# Designing a minibinder against a Haladaptatus DUF7344 protein

The target was a DUF7344 domain-containing protein from Haladaptatus, possibly a single domain of it: MNHPPQTGHPSTRDLTPSIASNVLANATCRTAIQYFSATETDVTDLDELVDYVHEEVATITAPEQARIELVHIHLPKLADYDVIEYDERSEVIRYRSYPQLEAILDLTTQSEGGDEDDG

The starting binder had 88 residues: SRRRRREREALMRRLERLARRLKRRPGVNPRLLERFVGFVREYVDHGFVLSDEQLANLLLDLFEDAGLTPDEVREFMSIVREIMAAQQ

Predicted complex (target, then binder):
Amino acid sequence: MNHPPQTGHPSTRDLTPSIASNVLANATCRTAIQYFSATETDVTDLDELVDYVHEEVATITAPEQARIELVHIHLPKLADYDVIEYDERSEVIRYRSYPQLEAILDLTTQSEGGDEDDG
Amino acid sequence: SRRRRREREALMRRLERLARRLKRRPGVNPRLLERFVGFVREYVDHGFVLSDEQLANLLLDLFEDAGLTPDEVREFMSIVREIMAAQQ
């Protein structure tokens, strides 16, 4: 009976469905990923991402709120899952493209979770 | 008010003491715990408040990744809720 080696994982390019669901369940985290699809870029800086999240997530009422959530919660989580590369010193974020995530994002863009405000 | 500010400061010190204690336990990820304490401190500094529901959505998954037991999570979250109540 042969089992694959447990420590010889394939590259992190294959996200499990559980990780993809976790990343996309939180509106701020999901919006941060959607930034890269919406702008068709794979690199941005923290200030640009903060502004986008602040504008798009209705429950975030100040740019500092977005920054705090991104820096302490979402960017480290996304980096741990290898969805992004985040250089804390330069505050540069690089998105790694995953077809699985992008397919789920197409489904979730039809309706936004959370409150919507024109502000 | 000055009384609420003193209360928040005391609660933040309690949270920081608890975090120092928890970081000594081998199953805890100290970097994740420090990031969470920093998150709370920044919220206090900016006057932001999180509801219990928002706290659950942001923070319970983080605590599992940090290696806290259910009792440790309850103790930590109890202080965080008191901090948020003092912000209002």

The site was largely helical, centered on target Ile68, Glu69, His72 and Ile73, with Glu64 and Gln65 at one end and Pro76 and Lys77 at the other. The binder met it with helix 2, helix 3 and the loop between them. All structures and binding outcomes here were predicted by a computer model, and none was measured.

## The face around target His72

The first design changed arginine 35 to serine, phenylalanine 39 to methionine, leucine 58 to isoleucine and aspartate 61 to lysine. Arg35 had contacted target His72 and Pro76 and formed a salt bridge with Glu88, while Phe39 lay against target Ile68, Glu69, His72 and Ile73. Leu58 had touched target Glu69, and Asp61 had hydrogen-bonded to target Asn22. Predicted binding was far weaker, with no reliable docked structure. Too much changed to blame any one replacement.

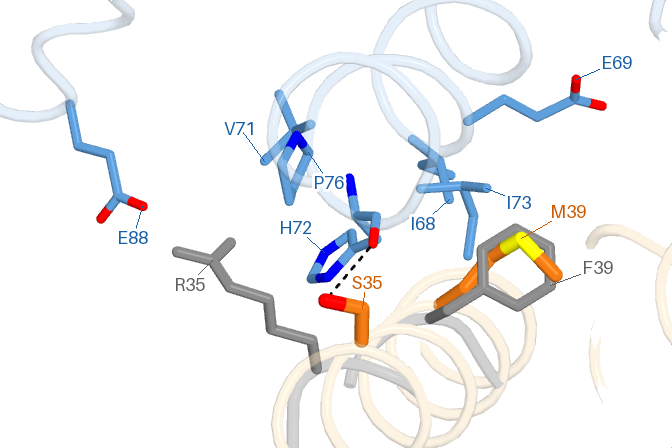
Arginine 35 to serine and phenylalanine 39 to methionine near Ile68, His72 and Glu88, with old side chains gray, new ones orange and target residues blue. Here and below, any dashes link polar atoms that lie close in one sampled model; the text follows the consensus of the predictions, so the two can differ.

The start remained the current lead. Next came arginine 35 to leucine, phenylalanine 39 to valine, phenylalanine 48 to threonine and aspartate 65 to methionine. Beyond the contacts of Arg35 and Phe39, this involved Phe48, resting on target Ala62, Glu64, Gln65 and Ile68, and Asp65, which grazed target Tyr81. The design ranked far lower and could not be placed with confidence. Shrinking both aromatic side chains may have removed too much packing surface.

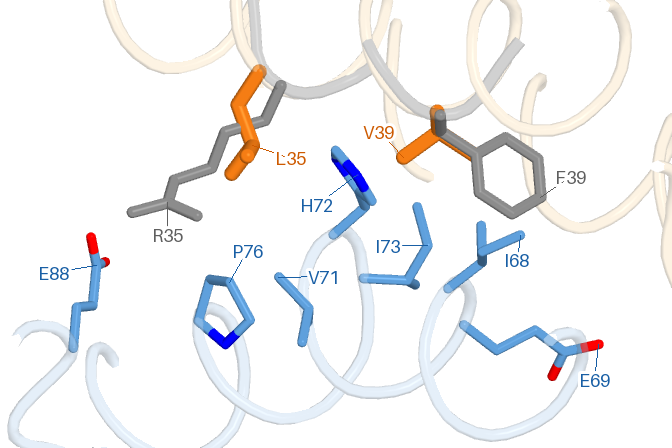
Arginine 35 to leucine and phenylalanine 39 to valine, overlaid on the earlier pose near target His72, Ile73 and Pro76.

Another design combined glutamate 42 to glutamine, phenylalanine 48 to leucine, leucine 58 to valine and leucine 62 to methionine. Glu42 had leaned on target Ile68 and His72, Phe48 on the patch around target Gln65, Leu58 on target Glu69, and Leu62 faintly on target Ile73. The calculation strongly disfavored it, leaving its position uncertain. Several modest packing losses may have added up.

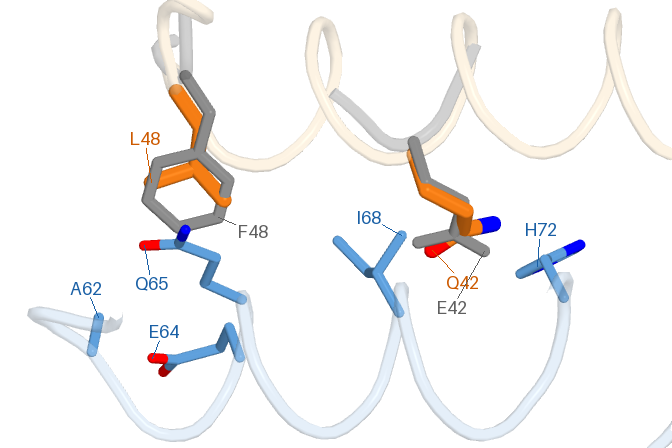
Glutamate 42 to glutamine and phenylalanine 48 to leucine beside target Gln65, Ile68 and His72.

Phenylalanine 39 to arginine was tested alone, replacing the ring that spanned target Ile68 through Ile73. The predicted effect was strongly negative, and no convincing complex emerged. A flexible, charged side chain was probably a poor substitute for a flat hydrophobic ring between the target's isoleucines, even with target Glu69 nearby.

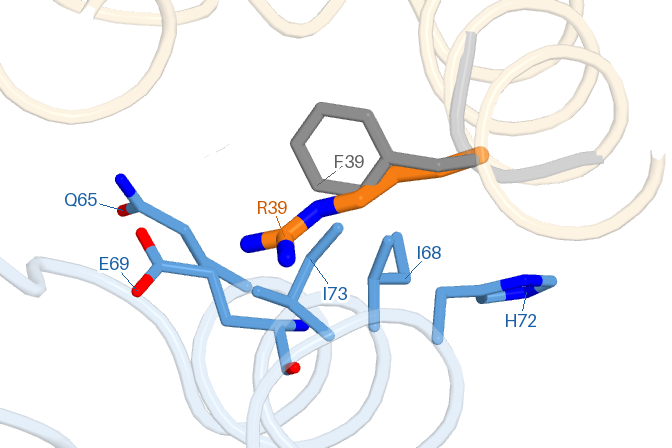
Phenylalanine 39 to arginine, superimposed on the earlier pose among target Ile68, Glu69, His72 and Ile73.

## The loop and helix 2

Phenylalanine 48 to tyrosine added a hydroxyl to the loop ring that covered target Ala62, Glu64, Gln65 and Ile68. This design ranked higher and became the current lead. Tyr48 hydrogen-bonded to target Glu64 and kept most of the packing, suggesting that the hydroxyl suited this polar edge. Elsewhere, binder Asn29, Leu32 and Phe36 reached target Asp80, Pro76 and Ile73 respectively, while binder His46 lost target Glu64, so a small shift in the pose may also have helped.

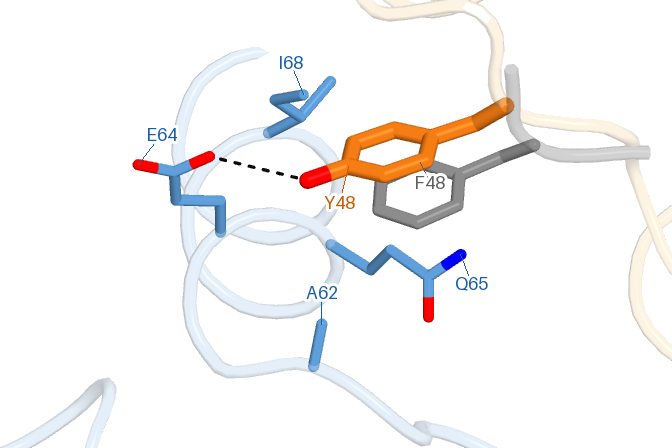
Phenylalanine 48 to tyrosine next to target Ala62, Glu64, Gln65 and Ile68.

Leucine 32 to phenylalanine was then paired with tyrosine 43 to lysine. Leu32 had rested against target Pro76, and Tyr43 against target Ile68. Predicted binding became much weaker, without a dependable pose. Crowding at the proline or a charge beside the isoleucine could have been responsible.

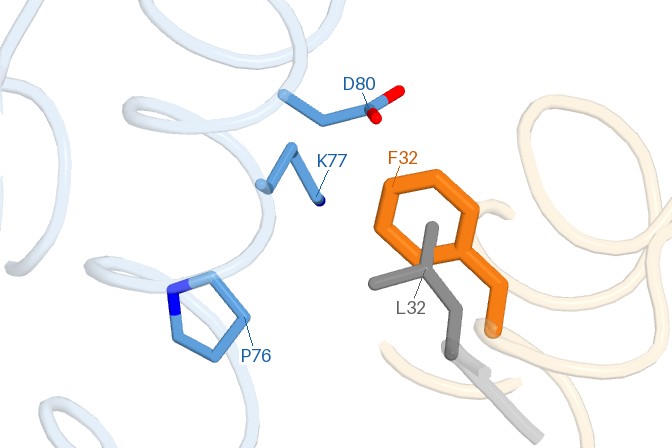
Leucine 32 to phenylalanine near target Pro76, Lys77 and Asp80.

The next design made arginine 8 to alanine and glutamate 42 to aspartate. Arg8, in helix 1, had no lasting target contact, whereas Glu42 touched target Ile68 and His72. The calculation favored the pair, and both were carried into the current lead. Asp42 retained that packing and added a hydrogen bond to target His72, although binder Asn29, Leu32 and Asp65 lost contacts. The shorter side chain may have positioned its carboxylate better, but a contribution from Ala8 could not be excluded.

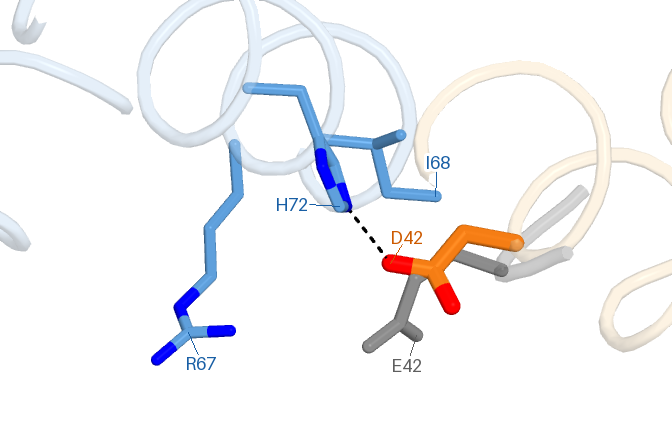
Glutamate 42 to aspartate beside target Arg67, Ile68 and His72.

## Helix 3 and the edges of the site

Asparagine 57 to aspartate came with phenylalanine 63 to methionine. Asn57 had only brushed target Asn26, and Phe63 had no persistent target contact. The design ranked far lower. Asp57 gained a hydrogen bond to target Asn26 and Met63 stayed off the interface, so the contacts did not explain the drop. Phe63 may have been supporting the binder's own fold.

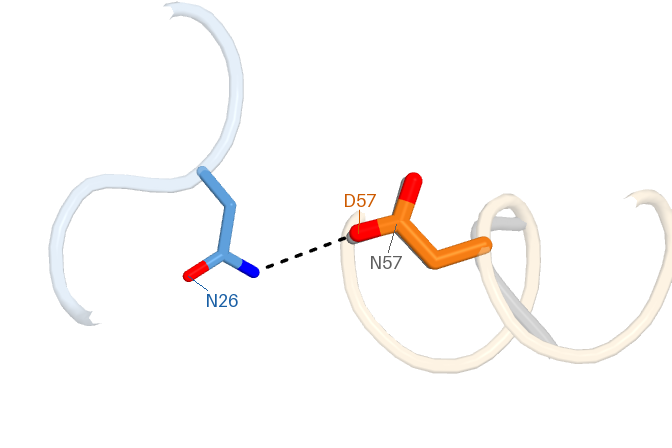
Asparagine 57 to aspartate near target Asn26, with the old binder laid onto the new pose.

Tyrosine 48 to isoleucine and glutamine 54 to glutamate followed. In the current lead, Tyr48 packed against target Glu64, Gln65 and Ile68, and Gln54 hydrogen-bonded to target Glu69. The predicted effect was heavily negative, and the docking was uncertain. Glu54 would have put a negative charge near target Glu69, a plausible source of repulsion, though it was not tested alone.

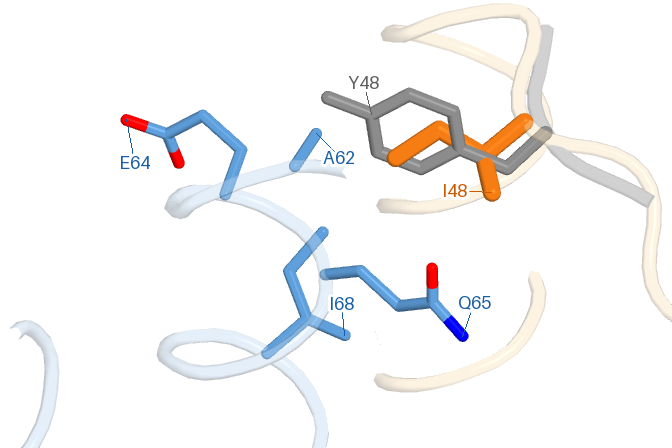
Tyrosine 48 to isoleucine near target Glu64, Gln65 and Ile68.

Phenylalanine 36 to leucine and histidine 46 to phenylalanine altered side chains that touched target Ile73 and Ile68 respectively. This pair was strongly disfavored by the calculation and yielded no trustworthy complex. Leu36 offered less surface, while Phe46 lacked a polar group for the neighborhood of target Glu64. Either might have mattered.

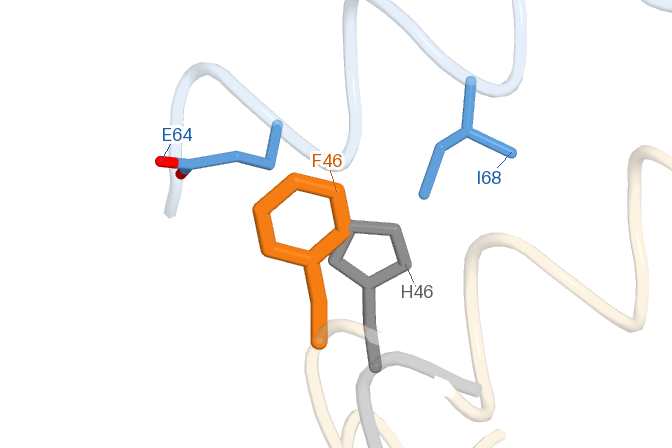
Histidine 46 to phenylalanine beside target Glu64 and Ile68.

A broader design carried phenylalanine 39 to asparagine, tyrosine 48 to leucine, aspartate 61 to glycine and glutamate 64 to methionine. Phe39 and Tyr48 had flanked target Ile68, Asp61 now formed a salt bridge with target Lys77, and binder Glu64 skimmed target Asn22. Predicted binding was far weaker, with no well-defined arrangement. Losing the central ring was a likely cause, and glycine may also have loosened helix 3.

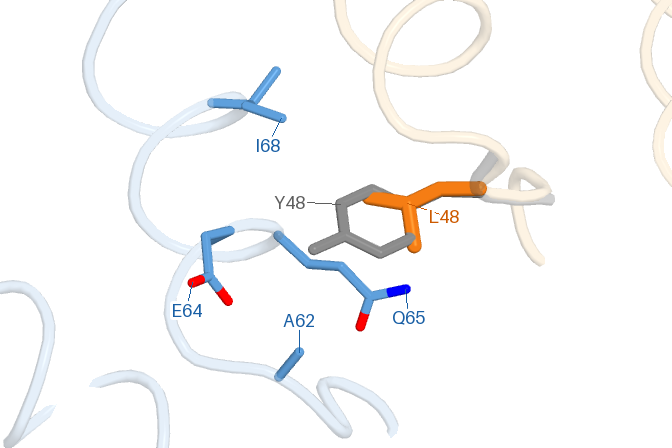
Tyrosine 48 to leucine, overlaid on the earlier pose near target Glu64, Gln65 and Ile68.

Tyrosine 43 to isoleucine and aspartate 61 to isoleucine replaced a ring lying on target Gln65 and Ile68 and the acid paired with target Lys77. The result ranked much lower and could not be docked reliably. Isoleucine could not keep the salt bridge, and two side chains branching close to the backbone may have fitted their helices poorly.

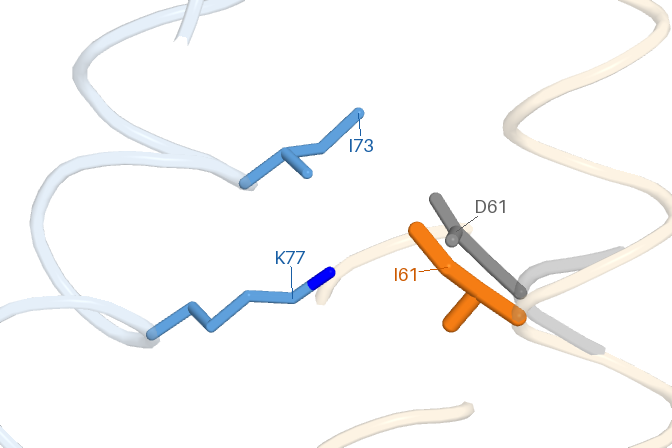
Aspartate 61 to isoleucine, superimposed on the earlier pose near target Ile73 and Lys77.

## The helices facing target Ile73 and Lys77

Phenylalanine 36 to leucine returned alongside phenylalanine 39 to leucine. Both rings had touched target Ile73, with Phe39 also covering target Ile68, Glu69 and His72. The predicted effect was sharply negative, and the binder found no secure placement. Since both positions stayed hydrophobic, ring size or shape probably mattered at one or both.

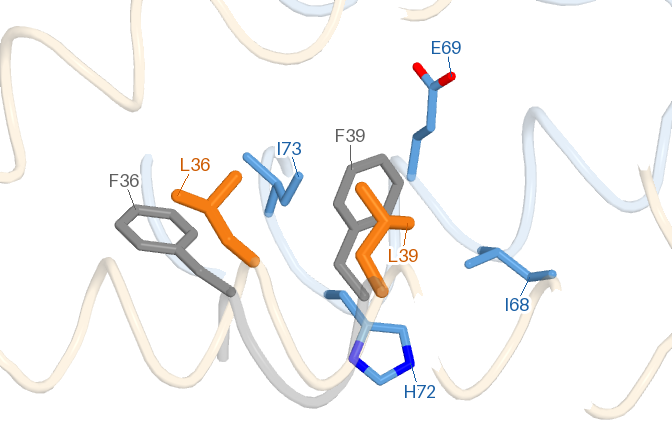
Phenylalanines 36 and 39 to leucine near target Ile68, His72 and Ile73.

Another combination was arginine 35 to isoleucine, glycine 38 to lysine, tyrosine 43 to phenylalanine and asparagine 57 to serine. Arg35 had engaged target Pro76 and Glu88, and Tyr43 target Gln65 and Ile68. Gly38 and Asn57 had just reached target His72 and Asn26 respectively. The calculation heavily disfavored this design, leaving its pose unresolved. Ile35 offered no side-chain hydrogen bonds, and Lys38 may have crowded the target histidine.

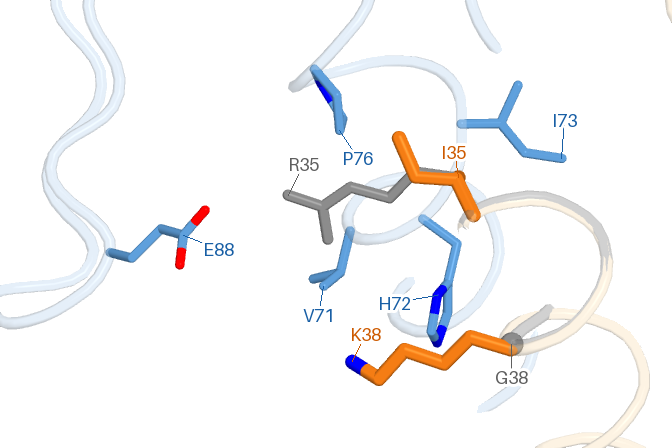
Arginine 35 to isoleucine and glycine 38 to lysine, overlaid on the earlier pose near target His72, Pro76 and Glu88.

Phenylalanine 39 to leucine was also tried with aspartate 42 to asparagine, aspartate 61 to glutamate and glutamate 64 to valine. Phe39 and Asp42 had both contacted target Ile68 and His72, Asp61 had paired with target Lys77, and binder Glu64 had grazed target Asn22. Predicted binding was much weaker, with no credible complex. Suspicion again fell on the missing ring at 39.

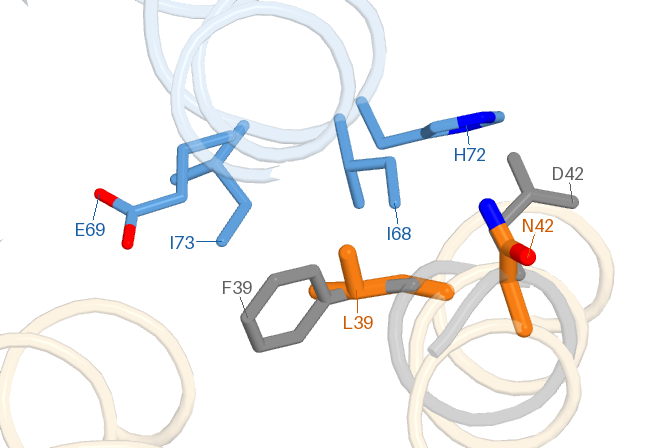
Phenylalanine 39 to leucine and aspartate 42 to asparagine near target Ile68, His72 and Ile73.

The next design combined arginine 35 to histidine, tyrosine 43 to methionine, tyrosine 48 to isoleucine and leucine 62 to glutamate. Arg35 had contacted target Pro76 and Glu88, both tyrosines had touched target Gln65 and Ile68, and Leu62 had no stable target contact. It ranked higher, and all four replacements entered the current lead.

His35 gave up target Glu88 but packed against target His72 and Pro76, hydrogen-bonding to His72 through backbone and side chain. Glu62 lay against target Ile73 and formed a salt bridge with Lys77, a partner that binder Asp65 lost. Ile48 kept target Glu64 and Gln65, while Met43 only grazed target Ile68. Binder Leu58 and Leu59 settled onto target Glu69 and Ile73, and Gln54 lost its hydrogen bond. The new polar contacts plausibly drove the gain, though none was isolated. Ile48 was evidently tolerable here, casting more suspicion on the earlier Glu54.

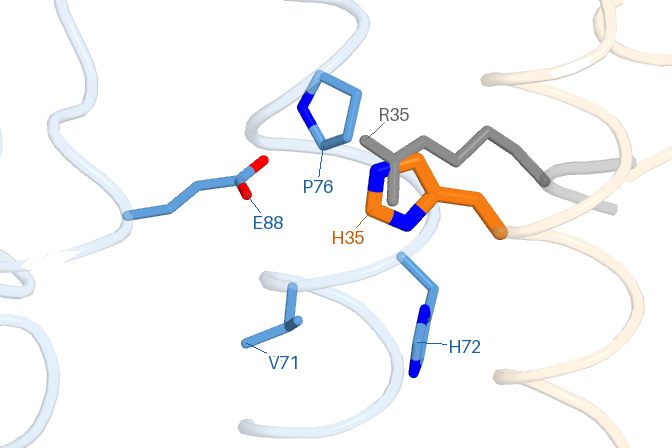
Arginine 35 to histidine among target Val71, His72, Pro76 and Glu88.

Then came glycine 38 to histidine, aspartate 42 to asparagine, aspartate 61 to leucine and glutamate 62 to tyrosine. Gly38 and Asp61 had lightly touched target His72 and Asn22 respectively, Asp42 had hydrogen-bonded to target His72, and Glu62 had paired with target Lys77. The predicted effect was negative. His38 and Leu61 packed more closely, and Asn42 kept the hydrogen bond. However, Tyr62 retained only target Ile73, and His35 lost its backbone bond to target His72. The added packing probably failed to repay the lost polar contacts.

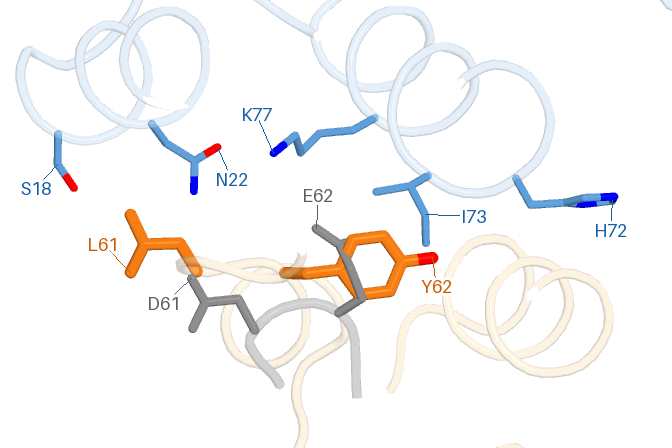
Aspartate 61 to leucine and glutamate 62 to tyrosine near target Asn22, Ile73 and Lys77.

Valine 49 to proline, in the loop, was paired with asparagine 57 to aspartate. Neither original residue had a consistent target contact. Predicted binding was essentially unchanged, and the current lead was kept. Pro49 stayed off the target, Asp57 brushed target Asn26, and binder Met43 reached target Gln65. Tolerance of Asp57 here suggested that Met63 had caused the earlier drop, although the backgrounds differed.

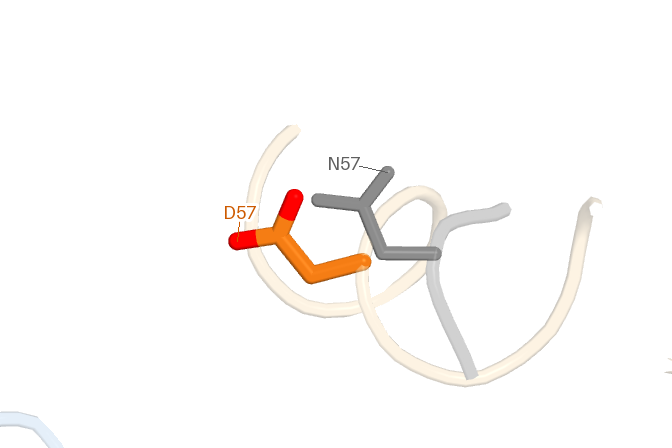
Asparagine 57 to aspartate, with no target residue close enough to be drawn.

## What this target wants from a binder

The best design carried Ala8, His35, Asp42, Met43, Ile48 and Glu62. It ranked far higher than the start, with a confidently predicted interface.

Its sequence was: SRRRRREAEALMRRLERLARRLKRRPGVNPRLLEHFVGFVRDMVDHGIVLSDEQLANLLLDEFEDAGLTPDEVREFMSIVREIMAAQQ

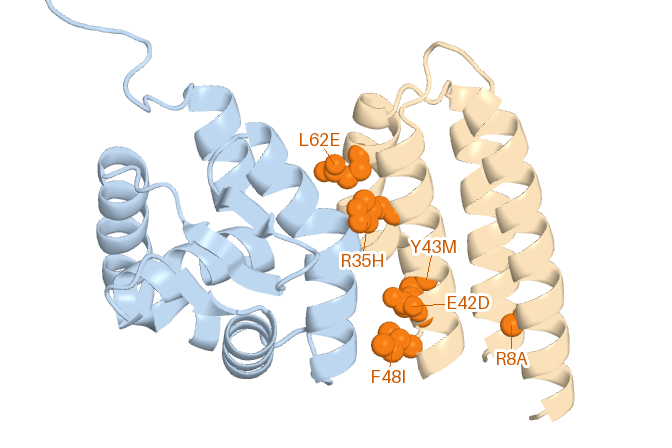
The whole final complex, with the target pale blue, the binder pale orange and side chains differing from the start as orange spheres.

The predictions favored an aromatic center with polar partners around it. Binder Phe39 covered the patch between target Ile68 and Ile73, and every design that replaced it fared far worse, though only arginine was tested alone. Binder Phe36, Leu58 and Leu59 extended that hydrophobic packing.

Around this center, the favored combination offered target His72 hydrogen bonds from His35 and Asp42, target Lys77 an acid at 62, and target Glu64 a hydrogen bond from His46. Loop position 48 accepted tyrosine or, in suitable company, isoleucine.

The calculations argued against shrinking or charging binder position 39. More tentatively, they disfavored leucine at 36, an acid at 54 near target Glu69, replacing Phe63, and trading the salt bridge to target Lys77 for extra bulk.